The target was a bacterial DUF5615 domain-containing protein, possibly a single domain of it.

Target sequence: MKIWVDAQLPPTLASWLTETFGLEASALRDLGLRDAQDMEIFGAARAENVVIITKDSDFIDLVCRLGSPPQILWLTCGNVTNRNLRKLLMATLPNALEQLQQGEMIVEITNTP

The site considered here was mostly helical, with adjoining loops. It mixed nonpolar residues, including F21, L23, P94 and L97, with the acidic E19, E24 and E98. The binder was an antibody Fv that initially had no reliably modelled pose.

Starting design: VH: QVQLQESGPGLVKPSETLSLTCTVSGFSITENVWHWVRQAPGKGLEWLGVILGGVNTRYNTPFTSRLTISVDTSKNQFSLKLSSVTAADTAVYYCARTYSGAFDHWGQGTLVTVSS VL: EIVLTQSPDFQSVTPKEKVTITCRASQSISKFLHWYQQKPDQSPKLLIKHISTLESGIPSRFSGSGSGTDFTLTINSLEAEDAATYYCQQHDWFSNTFGQGTKLEIK

Predicted starting complex, target first:
């Protein structure tokens, strides 16, 4: 499973996902997509069959209209520190990845365990 | 310097609970990914389970009903409990860490024998 | 569950020869395939991570390759100290699987 980390998320999150979970994760900035429009990012993500991790509901709207791939990991936890985001992901990401692997188009992670 | 050290009884009676502790130095227990792996005498490596960040556990399918992995953050330790053991559970037990999915640090291993 | 099948189970080898060990996965896997060396009465030691990346301190005679379901560990010029059992391992999220092992013995 490939994961792309949206530019609004901490720039070190992709490397942290790799270090912590052994996931193939890339930040959009490292893919040359930092300033790309959401439709351009969506098209590239579809071509690579990736999971986009984002806070942005625009990717939710795109998946609902155009279908998967890509799949979306949607963070609705609000503005949190990098430390609190990592703590949340340590607690919730394993179950979210299972749902994505089972074919869920969209999996939501919120600040409530 | 990172060190992982298993400790616990080397002999356990059938039907009882096997209990081991891994003491970790050099890494924070809550910021890393910790595993138990075992090796029956003359056999290969068998992954038992993982604990992530001291809270999230995953167990290999055959062990889901018998295995518990837990953490003591004040001692920087994580532990294994395997209930209802039989002779088939006789093995060397390793604690280990993964980084980027690879087991890069291992304890020395401890033999646990299940025998009457 | 993904099953990893190694070949051969056992090989008697001559120093300085090239040795190839294979690992076949029951399903296609990504780059999360790793190789370990285990000498008698020792813990496993990571050799190669992510198919082909050599771990720090491992001699350059070791190399890894492959993709999809077929992966290979190569020892280009075997040394006596390389007599050991070798394991492949894959990571599928939080699930881990080891191959059954390949024992190398010196002739």
């Amino acid at each position: 499973m490939k994961i792309w980390v949206d530019a609004q998320l901490p720039p070190t999150l992709a490397s942290w996902l790799t270090e912590t979970f052994g996931l193939e994760a890339s930040a959009l900035r490292d893919l040359g997509l930092r300033d790309a429009q959401d439709m351009e990012i969506f098209g590239a993500a579809r071509a690579e069959n990736v999971v986009i991790i984002t806070k942005d509901s625009d990717f939710i709207d795109l998946v609902c209209r155009l279908g998967s791939p890509p799949q979306i990991l949607w963070l609705t936890c609000g503005n949190v520190t990098n430390r609190n985001l990592r703590k949340l992901l340590m607690a919730t990401l394993p179950n979210a990845l299972e749902q994505l692997q089972q074919g869920e188009m969209i999996v939501e992670i919120t600040n409530t365990p | 310097q990172v060190q992982l050290q298993e400790s616990g009884p080397g002999l356990v009676k059938p039907s009882e609970t096997l209990s081991l502790t891994c003491t970790v130095s050099g890494f924070s227990i809550t910021e890393n990914v910790w595993h138990w792996v075992r090796q029956a005498p003359g056999k290969g490596l068998e992954w038992l389970g993982v604990i992530l960040g001291g809270v999230n556990t995953r167990y290999n399918t055959p062990f889901t009903s018998r295995l518990t992995i837990s953490v003591d953050t004040s001692k920087n330790q994580f532990s294994l409990k395997l209930s209802s053991v039989t002779a088939a559970d006789t093995a060397v037990y390793y604690c280990a860490r993964t980084y980027s999915g690879a087991f890069d640090h291992w304890g020395q291993g401890t033999l646990v024998t299940v025998s009457s | 569950e993904i099953v990893l099948t190694q070949s051969p189970d056992f090989q008697s080898v001559t120093p300085k020869e090239k040795v190839t060990i294979t690992c076949r996965a029951s399903q296609s896997i990504s780059k999360f395939l790793h190789w370990y060396q285990q000498k008698p009465d020792q813990s496993p030691k990571l050799l190669i991570k992510h198919i082909s990346t050599l771990e720090s301190g491992i001699p350059s005679r070791f190399s890894g390759s492959g993709s999809g379901t077929d992966f290979t560990l190569t020892i280009n010029s075997l040394e006596a100290e390389d007599a050991a059992t070798y394991y492949c391992q894959q990571h599928d999220w939080f699930s881990n699987t080891f191959g059954q092992g390949t024992k190398l013995e010196i002739k």

Binder residues carry the prefix VH or VL and are numbered sequentially along each chain; unprefixed residues belong to the target. All structures and binding effects were computed, not measured, and may be mistaken. Each design was made from, and compared with, the best so far, called the reference.

Predicted binding strength for VH R58K + VL W93F was far higher than for the starting design. A defined pose emerged, with VH K58 in CDR-H2 forming a salt bridge to E98 and VL F93 in CDR-L3 lying against M1, L97, E98 and Q101. Neither mutation could be credited alone, and both were kept.

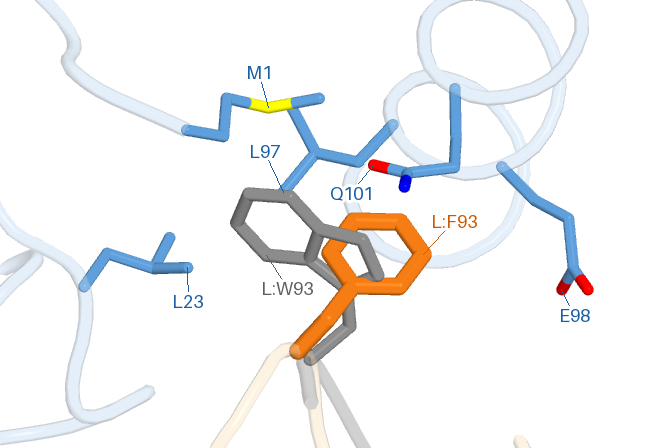
VL W93F is shown near M1, L97, E98 and Q101, with the old side chain gray, the new one orange and target residues blue. Dashes in these pictures mark polar contacts in a single prediction; the text counts only contacts that most of the models share.

The VH L52W variant was modelled to bind much more tightly than the reference. Tryptophan met F21 and P94, as leucine had, but its broad ring probably covered this nonpolar patch better. VL F93 also shifted from M1, E98 and Q101 onto F21, L23 and P94. The mutation was carried forward.

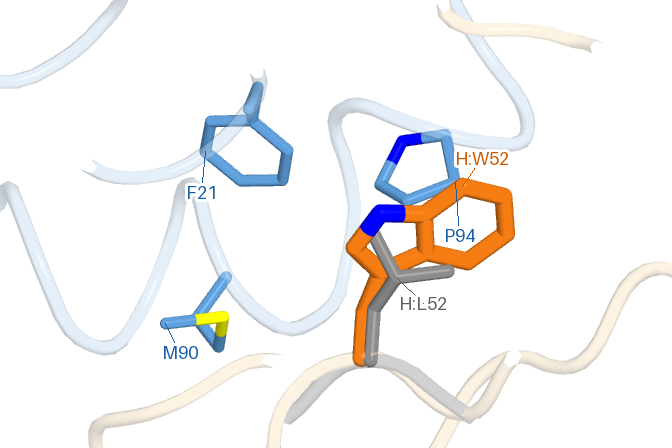
VH L52W is shown with F21, M90 and P94.

Given VL F32V, predicted binding dropped sharply. The CDR-L1 phenylalanine had spanned T18, G22, L23 and E24, a reach that valine presumably could not match. No dependable pose remained, and the reference stood.

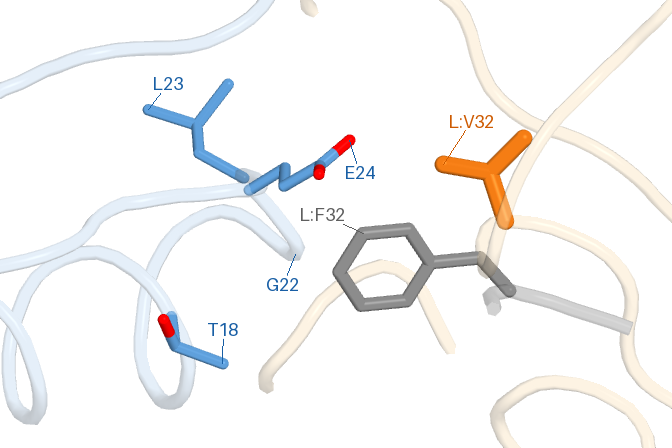
VL F32V is shown with T18, G22, L23 and E24.

The computed outcome of VH N32P was a large loss. This CDR-H1 asparagine had only grazed M90, and proline made no lasting contact. Nevertheless, VH W52 left F21, VH N56 left P94 and VL F94 left L97, despite new contacts nearby. Proline may have distorted the loop, and it was not kept.

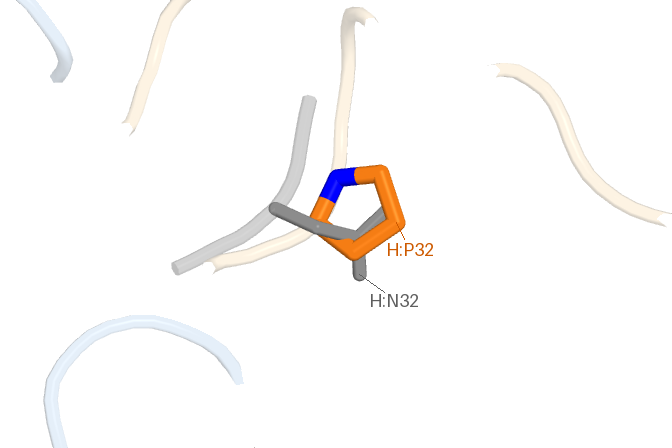
VH N32P is shown, with no target residue close enough to draw.

Predicted binding strength for VH W52I + VL F94L was far lower than for the reference. Isoleucine held F21 but exchanged P94 for M90, while leucine touched P94 instead of L97, E98 and Q101. Hydrogen bonds from VL S30 to E24 and VL H91 to the F21 backbone also disappeared. Either missing ring could have mattered, and both mutations were discarded.

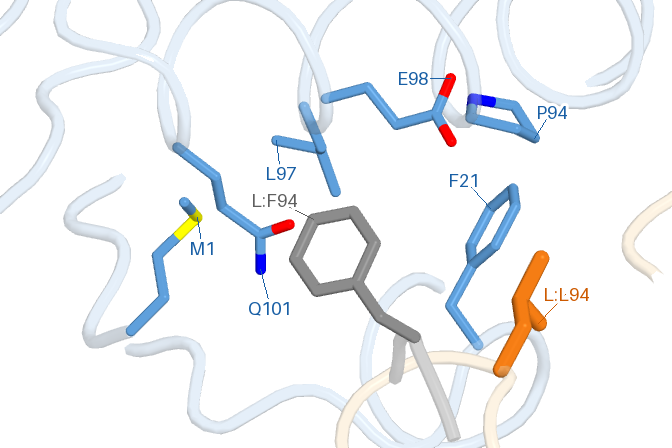
VL F94L is shown with P94, L97, E98 and Q101.

The VL F94E variant was expected to bind much less tightly and was set aside. Phenylalanine had rested on L97, E98 and Q101, whereas glutamate gave no reliable pose. A carboxylate would plausibly suit neither nonpolar L97 nor acidic E98.

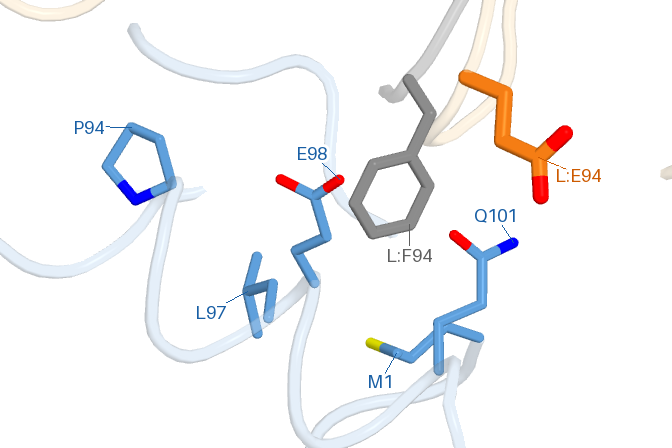
VL F94E is overlaid on the reference pose beside L97, E98 and Q101.

With VH N56Y + VH Y99N, modelled binding fell steeply. VH N56 had hydrogen-bonded to N95 and the A91 backbone; tyrosine preserved its packing on P94 but bonded to E98 instead. In CDR-H3, VH N99 scarcely reached E19, against which VH Y99 had rested, and VL S30 lost its bond to E24. The two effects could not be separated, and the pair was dropped.

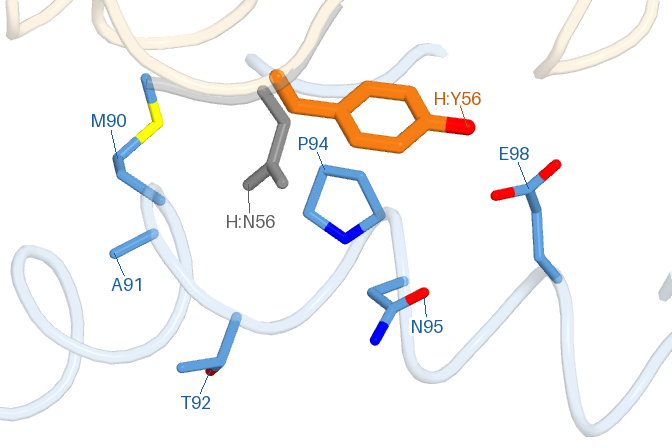
VH N56Y is shown with A91, P94, N95 and E98.

The predicted result of VH W52E was a large loss of engagement, so tryptophan stayed. No convincing pose survived, probably because a charged group had replaced the ring covering F21 and P94. Burying a charge against nonpolar surface strips away its water without supplying a partner.

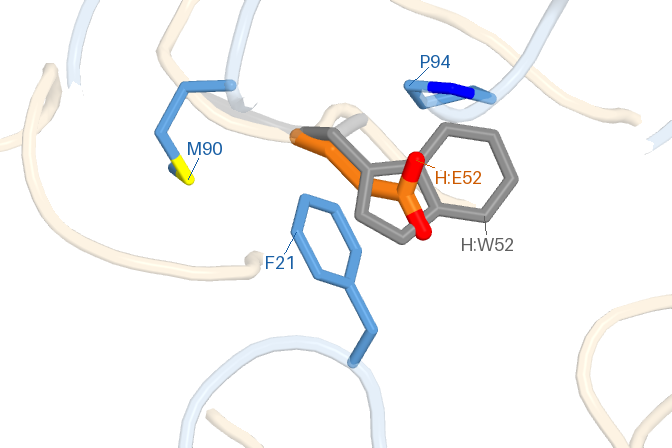
VH W52E is shown with F21, M90 and P94.

Computed binding strength for VH T30S seemed about level with the reference, which was retained. Both side chains merely brushed M90, suggesting that threonine's extra methyl group contributed little at this edge of the interface.

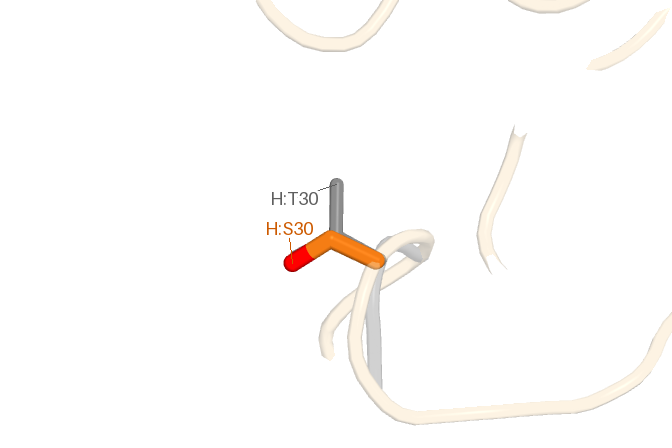
VH T30S is shown, with no target residue within drawing range.

The VL F32R variant was predicted to bind far less tightly and was not adopted. The ring's contacts with T18, G22, L23 and E24 gave way to an uncertain pose. Arginine might in principle have paired with E24, but apparently it was no substitute for phenylalanine's flat face.

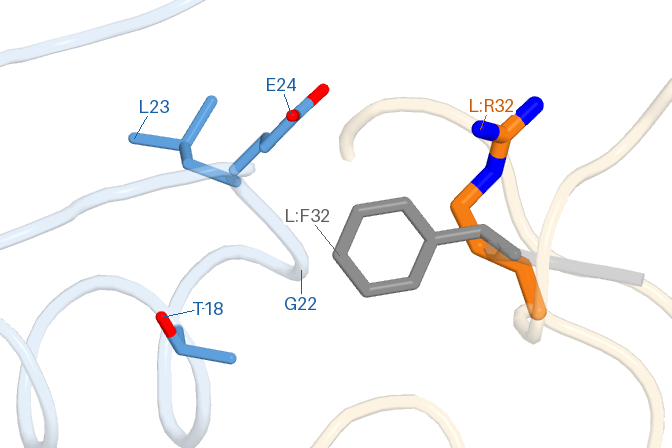
VL F32R is shown with T18, G22, L23 and E24.

Given VH K58N + VL F93V, expected binding dropped greatly. The pair removed both the charge that had paired with E98 and the ring that had covered F21, L23, P94 and L97. The variant could not be placed reliably, either loss might have been responsible, and the reference stood.

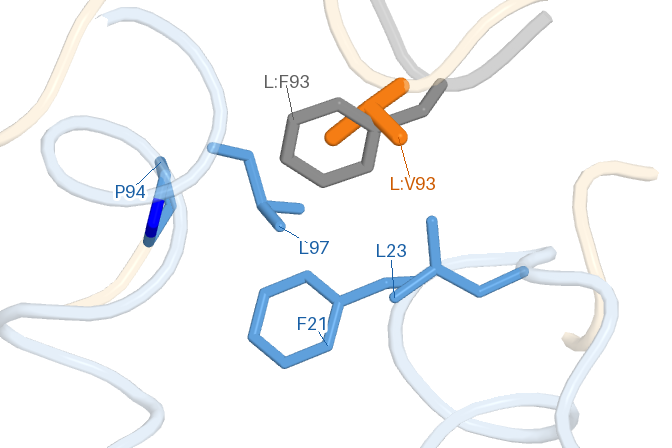
VL F93V is shown with F21, L23, P94 and L97.

The modelled outcome of VH G53D + VH G101Y was a large loss. VH G53 had lightly touched M90, and VH G101 had skimmed T18 and G22; the variant had no settled pose. The glycines, which were retained, may have provided clearance or backbone conformations unavailable to larger residues.

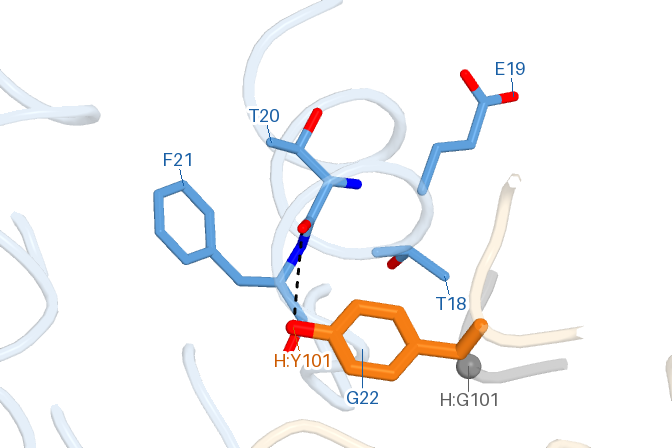
VH G101Y is shown with target residues T18 through G22.

Predicted binding strength for VL K31D was far lower, and lysine was kept. Its faint contact with T18 did not explain why the variant lacked a reliable pose. Repulsion between aspartate and the acidic site was one possibility.

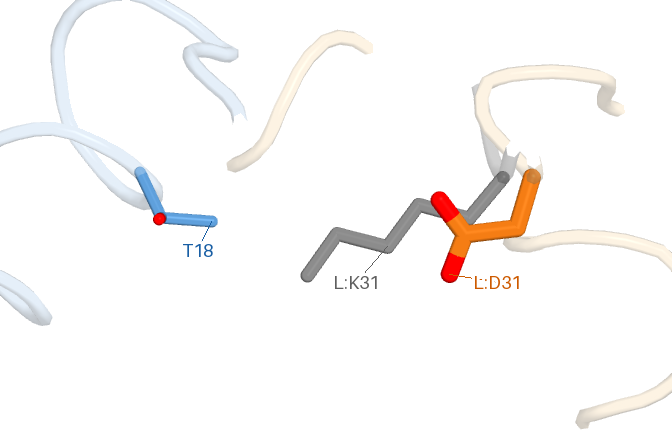
VL K31D is overlaid on the reference pose beside T18.

The VH N56H variant was computed to bind more tightly and became the reference. Histidine gave up the hydrogen bonds to A91 and N95, but lay against both P94 and N95 and bonded to E98. Its compact polar ring seemed to suit this mixed surface. Tyrosine had also reached E98, but its accompanying mutation prevented a direct comparison.

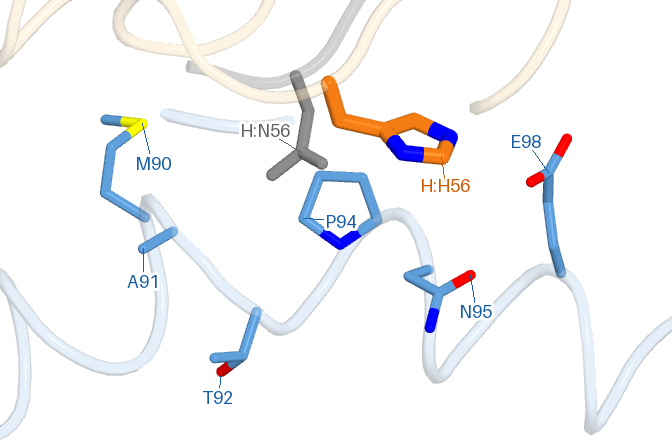
VH N56H is shown with A91, P94, N95 and E98.

With VH S100F + VL F94D, predicted binding fell sharply, and neither mutation was kept. VH S100 had shared a backbone hydrogen bond with E19, and VL F94 had covered L97, E98 and Q101, but the variant had no trustworthy pose. Aspartate probably posed the same problem as glutamate at VL 94, although crowding at VH 100 could have contributed.

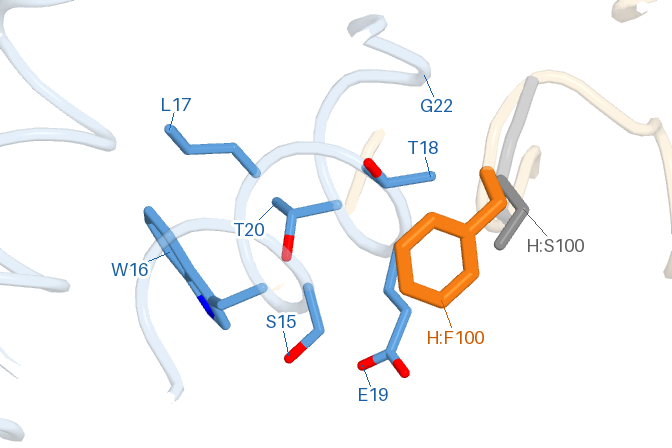
VH S100F is overlaid on the reference pose near T18, E19 and T20.

The computed outcome of VH V33Y + VL F32W was a large loss. VH Y33 reached F21, M90 and P94 instead of T20, while VL W32 gained F21 but gave up T18 and E24. The pose shifted, separating VH W52 from F21 and VH H56 from P94. The added bulk seemed to displace useful contacts, and the pair was discarded.

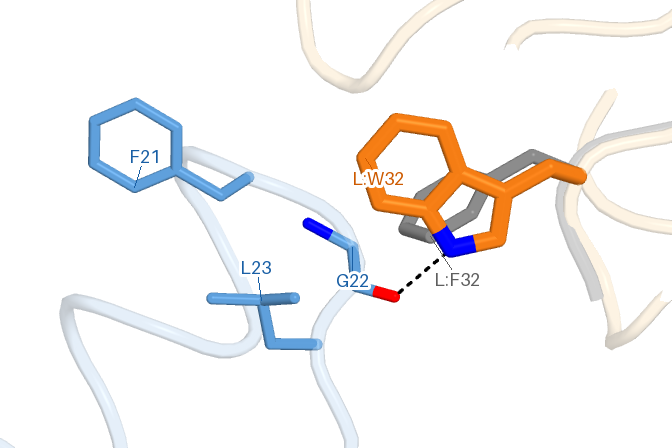
VL F32W is shown near F21, G22 and L23, with the previous binder overlaid on the new pose.

Predicted binding strength for VH K58R + VH T98L was higher, and this design became the reference. The restored arginine maintained the salt bridge to E98. In CDR-H3, leucine reached F21 where threonine had made no stable contact, although VH V55 lost touch with A91. The new nonpolar packing was a plausible cause, but neither mutation was tested alone.

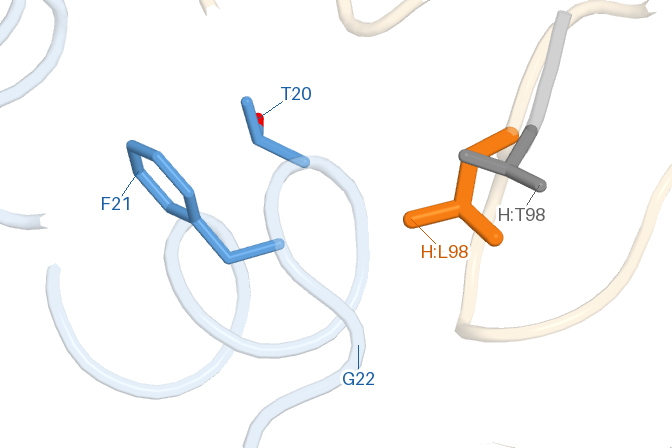
VH T98L is shown with T20, F21 and G22.

The VH N32D + VH Y99G variant was modelled to bind less tightly and was not kept. Aspartate grazed M90 much as asparagine had, whereas glycine abandoned the packing on E19. VH S100 lost its backbone bond to E19, and VH L98 slid from F21 to T20. These changes suggested a loosened CDR-H3, without excluding an effect of the added charge.

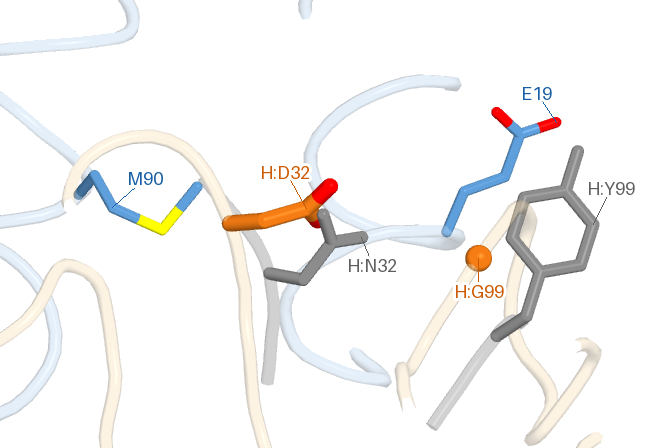
VH N32D + VH Y99G is shown with E19 and M90.

The best design overall therefore carried VH L52W + VH N56H + VH T98L + VL W93F. It had a confidently modelled interface and was predicted to bind far better than the starting design.

Final design: VH: QVQLQESGPGLVKPSETLSLTCTVSGFSITENVWHWVRQAPGKGLEWLGVIWGGVHTRYNTPFTSRLTISVDTSKNQFSLKLSSVTAADTAVYYCARLYSGAFDHWGQGTLVTVSS VL: EIVLTQSPDFQSVTPKEKVTITCRASQSISKFLHWYQQKPDQSPKLLIKHISTLESGIPSRFSGSGSGTDFTLTINSLEAEDAATYYCQQHDFFSNTFGQGTKLEIK

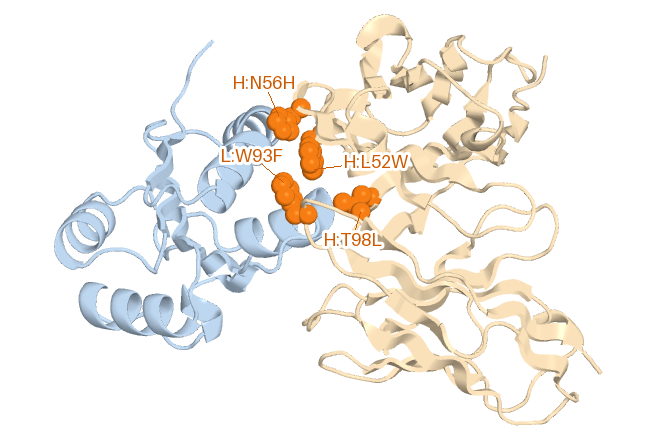
The final complex is shown with the target pale blue, the binder pale orange and side chains that differ from the start as orange spheres.

Overall, the predictions favored aromatic cover for the target's nonpolar surface: tryptophan at VH 52 over F21 and P94, and phenylalanines at VL 93 over F21, L23, P94 and L97, at VL 94 beside L97, and at VL 32 across G22 and L23. Leucine at VH 98 added packing on F21, and tyrosine at VH 99 rested on E19. Among polar contacts, the favored design met E98 with histidine at VH 56 and a positive charge at VH 58, and preserved hydrogen bonds from VH S100, VL S30 and VL H91 to the stretch between E19 and E24.

The predictions disfavored smaller or charged replacements for the interface rings, aspartate at VL 31 and proline at VH 32. On the evidence of paired mutations only, they also argued against added bulk at VL 32 and at VH 33, 53, 100 and 101.